# An antibody Fv against a MerR family regulator

The target was a MerR family transcriptional regulator from Acidimicrobiia.

Target sequence: MDVLTIGELAREAGVNVETVRYYERRGLIEEPPRSASGYRQYSADDLWRLRFIGRAKQLGFTLREITEIFGSEYRRSPTTILEAARSKLASVEARQQDLVTLRKRLERLVQLCEEGDPGACAALDVVS

Starting Fv, numbered sequentially along each chain: VH: EVQLVESGGGLVQPGGSLRLSCAASGFTFSSSSMHWVRQAPGKGLEWVASIFPRSGVTYYADSVKGRFTISADTSKNTAYLQMNSLRAEDTAVYYCARVDGHYTDNWPLDYWGQGTLVTVSS VL: DIQMTQSPSSLSASVGDRVTITCRASQSIDNSLAWYQQKPGKAPKLLIYSASSLQSGVPSRFSGSRSGTDFTLTISSLQPEDFATYYCQQDFTIKPTFGQGTKVEIK

Here is the predicted structure of the unmutated complex.
């Protein structure tokens, strides 16, 4: 399809029209040319960008990180993506360790409240 | 402590070239973004160019696109601005500034260097 | 481009005065607005980011607020060191734009 209306673009990308407009306002998608009758004319590149943004958000990338991947020359270097993915993975692994710690603390709290000191239970005295 | 030190300014004739440097210390250079902002004598602030040193992704103001090139060397913690085809209207103090890597969806320039003067005059 | 219209262009005030500077964006920029202070011969300094968040080391007499596309910098009790030029800046896009500046002078 050579050009898309905003409604078609949103549908093809699986987002609502307000999301398309928001990314346009943020400069993540360029304002498209208009038809003779005044409608926005989005391209296949706009659809690709919108899908890319959606995938990146699903992976936990921030708008800052997404902006770092897009360049003035549409530079989507595999090296750039690899570095960003490694950084994101490290962040996820750190959070995973925090969740392991939290699970252990909650297990201790449950045991303390079931079998232990009522005062320590009421005080949540398992953080160590 | 964060420090940004610009150098390379001077007097140059129209059509000439200069290369500005911004030496950075006291923060993780590769995870920040680096920016050049200029100020003509008696005038306001004008953004010029930005780079993300990790990815090498760059952005330019329309007034300088095609004439200026921003770059970064992460091994030296230094950003550069190569200025070619200089015009009288490029006369300004050129500041480098950074945006720290912890900002997620905006770009405040949280540290600035002291600036270097570029004068384009015949 | 997003235009930032700053007012007033200059003002005169006395130590202890409450000073208000406004900045209007030409379109919605959410809270993506920063305020800078610049003294003569010096680099700008970040005061406020995200419209209302105070940068570390900035005195609490500085504050920022937003109403729609109108943004306000307030100095609750002007001090001698606050006589400077103030700039707003949208940082909603990677290509920022600045207001033209407001010079605050001694009355």
């Amino acid at each position: 399809m050579d050009v898309l209306t905003i409604g078609e673009l949103a549908r093809e990308a699986g987002v609502n029209v307000e999301t398309v407009r928001y990314y346009e306002r943020r400069g993540l998608i360029e304002e498209p040319p208009r038809s003779a009758s005044g409608y926005r004319q989005y391209s296949a590149d706009d659809l690709w960008r919108l899908r890319f943004i959606g995938r990146a958000k699903q992976l936990g990338f921030t708008l800052r990180e997404i902006t770092e991947i897009f360049g003035s020359e549409y530079r989507r270097s595999p090296t750039t993506i690899l570095e960003a993915a490694r950084s994101k993975l490290a962040s996820v692994e750190a959070r995973q360790q925090d969740l392991v710690t939290l699970r252990k603390r909650l297990e201790r709290l449950v045991q303390l409240c079931e079998e232990g000191d009522p005062g320590a239970c009421a005080a949540l005295d398992v953080v160590s | 402590e964060v420090q940004l030190v610009e150098s390379g300014g001077g007097l140059v004739q129209p059509g000439g070239s200069l290369r500005l440097s911004c030496a950075a210390s006291g923060f993780t250079f590769s995870s920040s973004s680096m920016h050049w902002v200029r100020q003509a004598p008696g005038k306001g602030l004008e953004w010029v160019a930005s780079i993300f040193p990790r990815s090498g992704v760059t952005y330019y103001a329309d007034s300088v696109k095609g004439r200026f090139t921003i770059s970064a060397d992460t091994s030296k913690n230094t950003a550069y601005l190569q200025m070619n085809s200089l015009r009288a209207e490029d006369t300004a103090v050129y500041y480098c500034a950074r945006v720290d890597g912890h900002y997620t969806d905006n770009w405040p320039l949280d540290y600035w260097g002291q600036g270097t003067l570029v004068t384009v005059s015949s | 481009d997003i235009q930032m219209t700053q007012s007033p262009s200059s003002l005169s005030a006395s130590v202890g005065d409450r000073v208000t500077i406004t900045c209007r964006a030409s379109q919605s920029i959410d809270n993506s607005l920063a305020w800078y202070q610049q003294k003569p011969g010096k680099a700008p300094k970040l005061l406020i980011y995200s419209a209302s968040s105070l940068q570390s080391g900035v005195p609490s007499r500085f504050s920022g607020s937003r109403s729609g596309t109108d943004f306000t910098l307030t100095i609750s009790s002007l001090q001698p060191e606050d006589f400077a030029t103030y700039y707003c800046q949208q940082d909603f896009t990677i290509k920022p734009t600045f207001g033209q500046g407001t010079k605050v002078e001694i009355k």

All structures and effects on binding described here came from computational prediction, and none was measured.

## The heavy-chain loops around R64 and E68

With H:S55E and H:G101K (H: and L: mark the antibody's heavy and light chains, and target residues have no prefix), the modelled complex seemed about as tightly bound as before. In CDR-H2, the serine had hydrogen-bonded to the backbone of E68, whereas the glutamate lay against I69. Position H:101 in CDR-H3 only grazed R64 with either residue. Hydrogen bonds came and went elsewhere, with no evident net benefit, and the starting design remained the parent sequence.

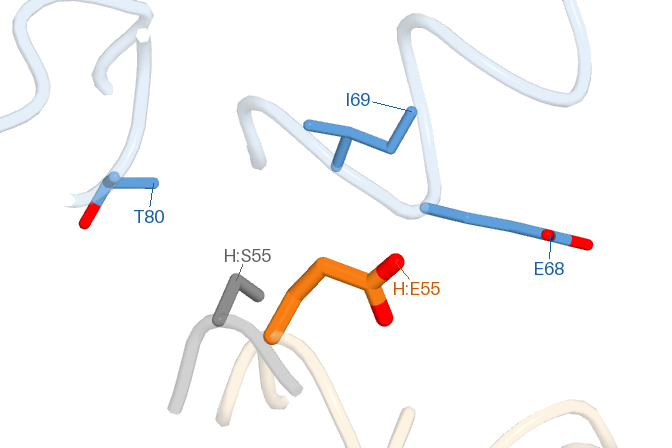
H:S55E near E68, I69 and T80, with the old side chain in gray, the new one in orange and target residues in blue. Here and below, any dashes link polar atoms that lie close in one sampled model; the description keeps to bonds found in a majority of the models.

Pairing H:S33D with H:S55H loosened the predicted hold on the target. H:S33 in CDR-H1 had sat at the fringe of R64, and H:S55 had bonded to the E68 backbone. The variant could not be placed reliably on the target, so neither mutation could be singled out.

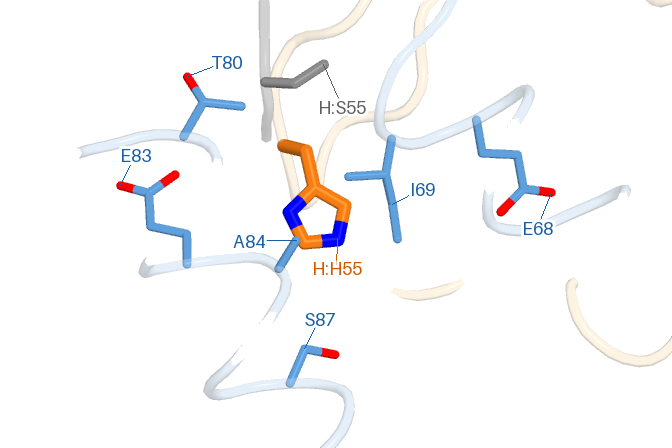
H:S55H with E68, I69, T80 and E83.

The H:T104D variant looked like neither a better nor a worse binder than the parent sequence in the prediction. The threonine had rested on T62 and made a main-chain hydrogen bond with R64. Aspartate kept neither contact and only brushed R64, forming no salt bridge despite its complementary charge.

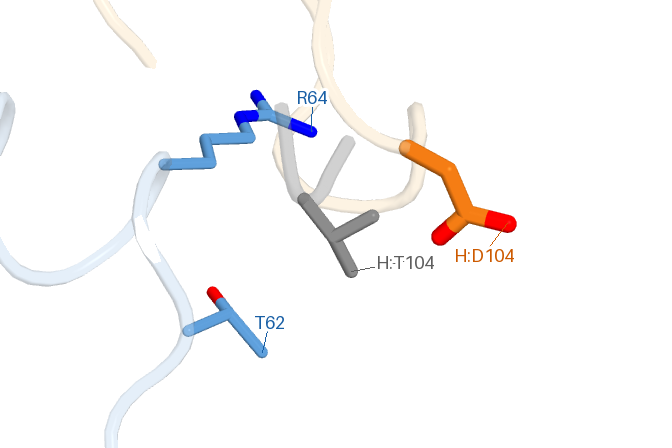
H:T104D beside T62 and R64.

With H:V57I, the computed complex seemed just as tightly bound. Valine had touched both E68 and G71, and isoleucine retained only G71. The extra carbon apparently found nothing useful to fill.

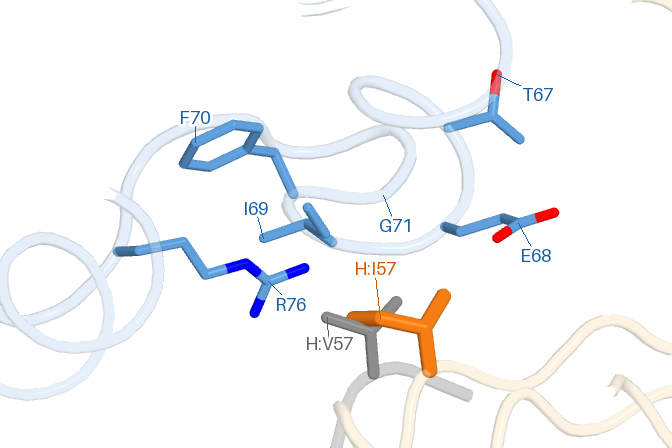
H:V57I and the target stretch from T67 to G71.

The mutation H:V99P weakened the predicted grip. Valine, at the base of CDR-H3, had made only glancing contact with R64, yet the proline variant had no dependable binding mode. Proline restricts the backbone and removes an amide hydrogen, so it may have disturbed the shape of the loop.

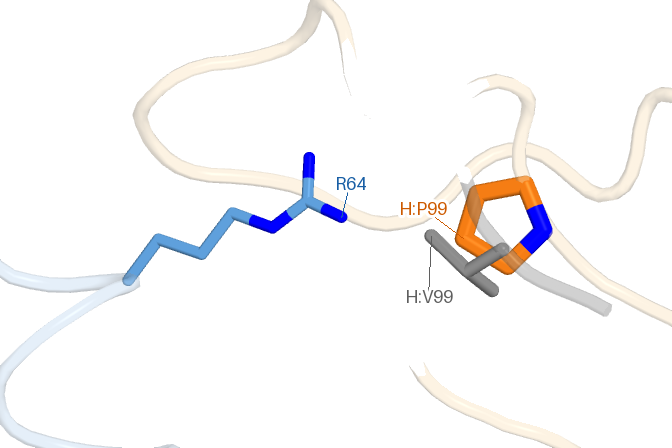
H:V99P with R64.

The H:S55Q variant was predicted to bind about as well as the parent sequence. Like the earlier glutamate, glutamine traded the hydrogen bond to the E68 backbone for contact with I69. That bond therefore seemed dispensable, and none of the mutations so far was carried forward.

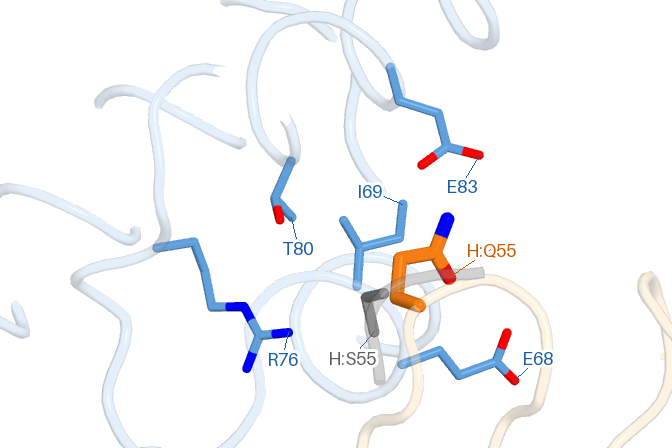
H:S55Q among E68, I69, R76, T80 and E83.

## CDR-H3 and CDR-L1 near R26

With H:D105E and L:S32G, the modelled complex seemed more tightly bound. The aspartate had hydrogen-bonded to R26 through its backbone. Glutamate, one methylene longer, kept that bond, added a salt bridge to R26 and leaned on L63. Position L:32 had no consistent target contact before or after.

Nearby, H:N106 gained a hydrogen bond to R26, while H:F52 shifted from T67 to R64 and H:S55 switched from the E68 backbone to its side chain. The salt bridge was a tempting explanation, but the two mutations arrived together, and glycine could have acted through the shape of CDR-L1. Both entered the parent sequence.

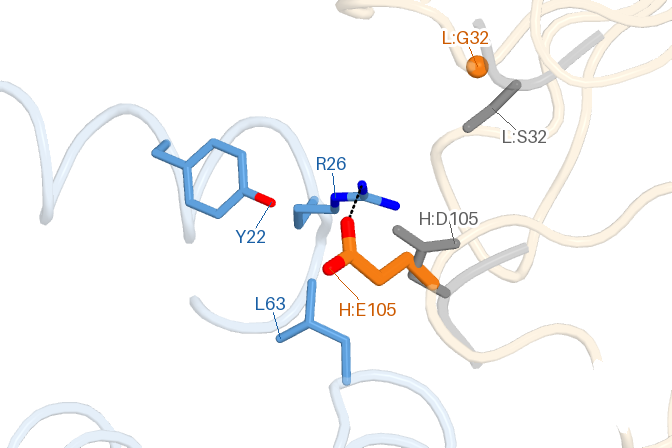
H:D105E and L:S32G with Y22, R26 and L63.

Introducing H:E105W made the predicted hold far looser. Tryptophan preserved the backbone bond to R26 but lost the salt bridge and the L63 contact. The neighbouring loops also adjusted, with H:S31 and H:F52 both letting go of R64. A bulky, uncharged ring probably fitted poorly where a slim acidic side chain had sat.

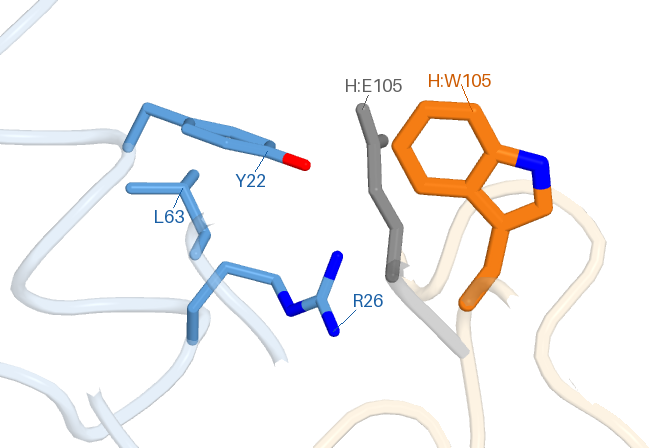
H:E105W with Y22, R26 and L63.

## CDR-H2 along E68 to S72

The H:F52N variant looked comparable to the parent sequence in predicted binding and was not retained. Phenylalanine had lain against R64 and E68. Asparagine gave up R64 but hydrogen-bonded to E68, as H:S33 now did too. Polar contacts to the glutamate plausibly compensated for the missing ring.

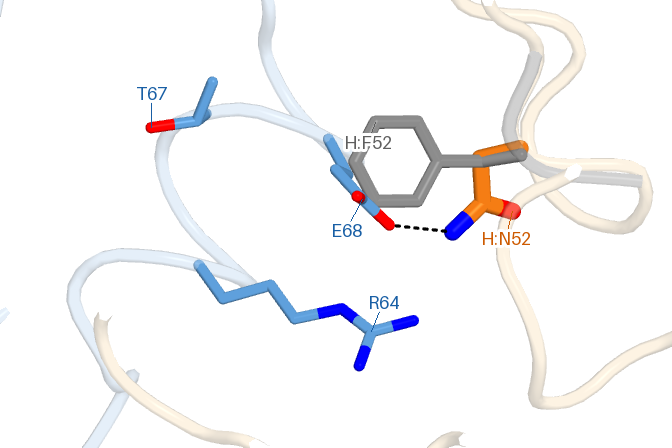
H:F52N with R64, T67 and E68.

With H:T58S, the computed complex seemed more tightly bound, and this variant became the parent sequence. Threonine had hydrogen-bonded to S72 through its backbone, while serine had no persistent target contact. The contacts did not explain the gain, although removing a β-branch might have let the strand settle differently.

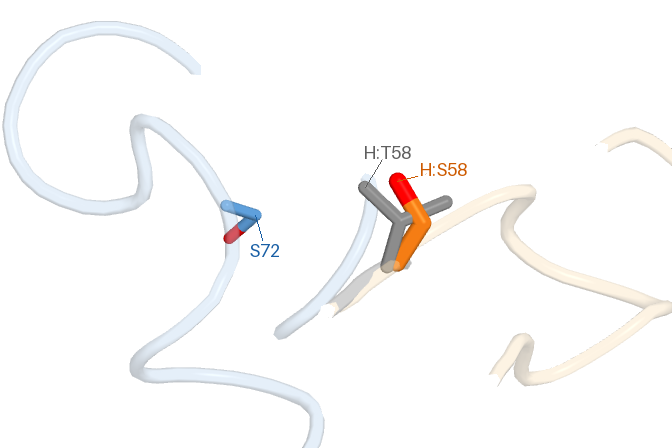
H:T58S beside S72.

## Side chains facing R26 and R64

The reversion H:E105D left the predicted hold neither tighter nor looser, and glutamate stayed in the parent sequence. Aspartate lost the salt bridge but kept both the backbone bond to R26 and the L63 contact. The salt bridge thus seemed unlikely to account by itself for the earlier gain, which left room for a contribution from L:S32G. It also suggested that tryptophan's problem had been bulk or lack of charge, more than that one missing bond.

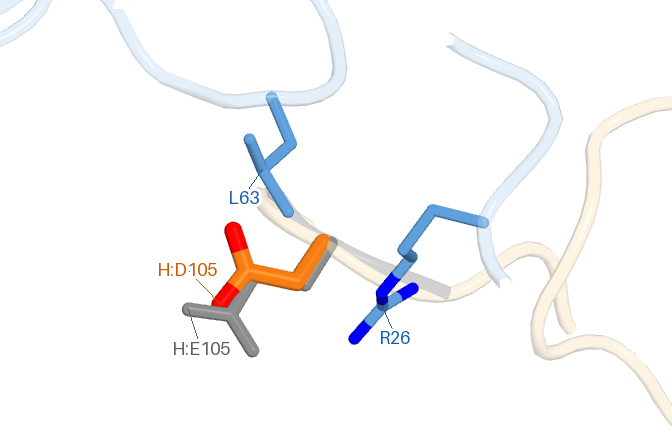
H:E105D with R26 and L63.

The H:S33T variant looked no better and no worse than the parent sequence in predicted binding, and was set aside. Both residues only skimmed R64, although H:F52 regained its contact with T67. There appeared to be room for an extra methyl group on a small, neutral side chain.

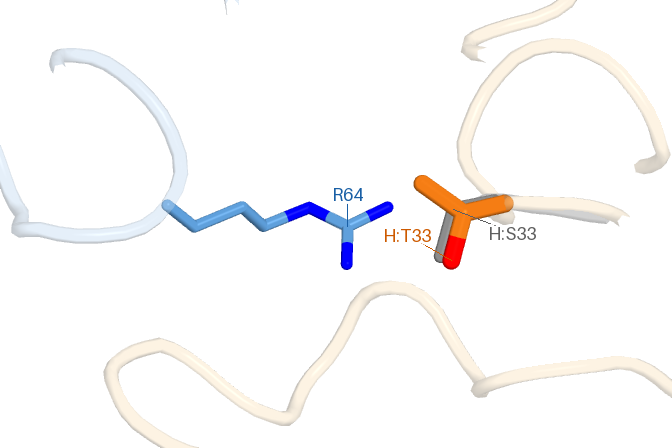
H:S33T beside R64.

With L:F92E, the modelled complex seemed much more loosely bound. This CDR-L3 phenylalanine had spread across Y22, R25 and R26. Glutamate kept the backbone bond and contact with R26 and even formed a salt bridge to it, but it abandoned Y22 and R25, and H:N106 lost its bond to R26. An aromatic face can cover both a tyrosine ring and the flanks of arginines, and one ion pair was apparently a poor substitute.

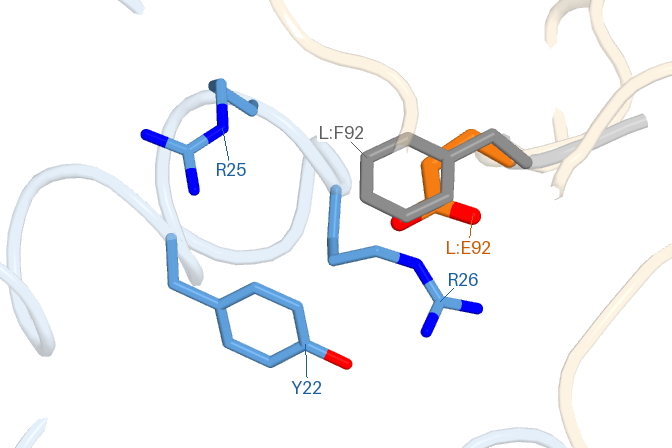
L:F92E with Y22, R25 and R26.

On its own, H:S33D made the predicted grip far weaker. Where serine had scarcely reached R64, aspartate formed a salt bridge with it, and H:W107 lost its contact with that arginine. The carboxylate may have drawn R64 away from the tryptophan, or paid a penalty for shedding water near the acidic E68. This made H:S33D a plausible contributor to the earlier loss with H:S55H, although the parent sequence had changed since then.

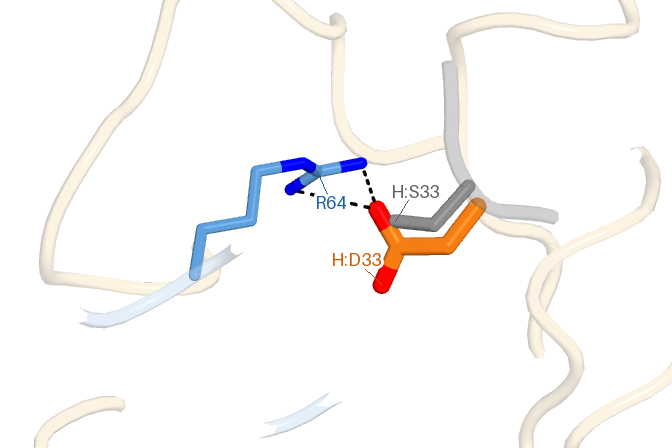
H:S33D beside R64.

## The resulting Fv and the target's preferences

The best design carried H:T58S, H:D105E and L:S32G. It was predicted to bind far better than the starting design, with moderate confidence in the modelled interface.

Final sequence: VH: EVQLVESGGGLVQPGGSLRLSCAASGFTFSSSSMHWVRQAPGKGLEWVASIFPRSGVSYYADSVKGRFTISADTSKNTAYLQMNSLRAEDTAVYYCARVDGHYTENWPLDYWGQGTLVTVSS VL: DIQMTQSPSSLSASVGDRVTITCRASQSIDNGLAWYQQKPGKAPKLLIYSASSLQSGVPSRFSGSRSGTDFTLTISSLQPEDFATYYCQQDFTIKPTFGQGTKVEIK

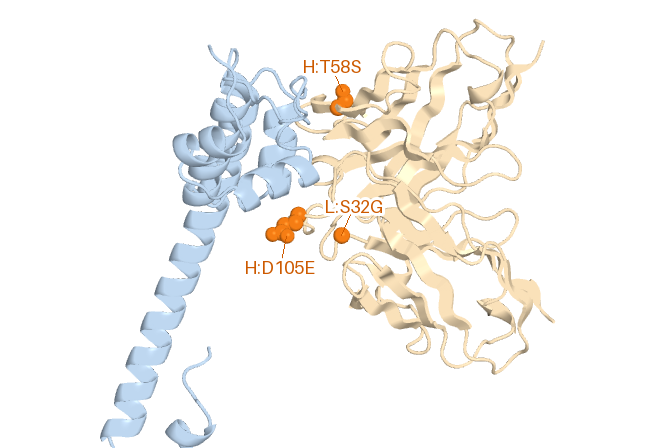
The final complex, with the target in pale blue, the Fv in pale orange and the side chains that differ from the start as orange spheres.

The modelled interface rested on two patches. At Y22, R25 and R26, the predictions favored an aromatic residue at L:92 and either acidic residue at H:105, alongside L63. H:N106 bonded to R26, and L:D30 paired with R25. From T62 to S72, H:W107 covered R64 and T67, H:Y59 met T67 and G71, and L:I94 touched T67, although none of these supporting residues was varied.

Around the second patch, the predictions favored serine or threonine at H:33 and tolerated phenylalanine or asparagine at H:52, several polar residues at H:55, valine or isoleucine at H:57, and threonine or aspartate at H:104. They preferred serine at H:58 and, at least in the pair tested, glycine at L:32, though neither held a steady target contact.

The predictions argued against proline at H:99, tryptophan at H:105, and adding acids simply because arginines were close. At both L:92 and H:33, a new salt bridge came with lost aromatic contact against an arginine, and predicted binding fell sharply.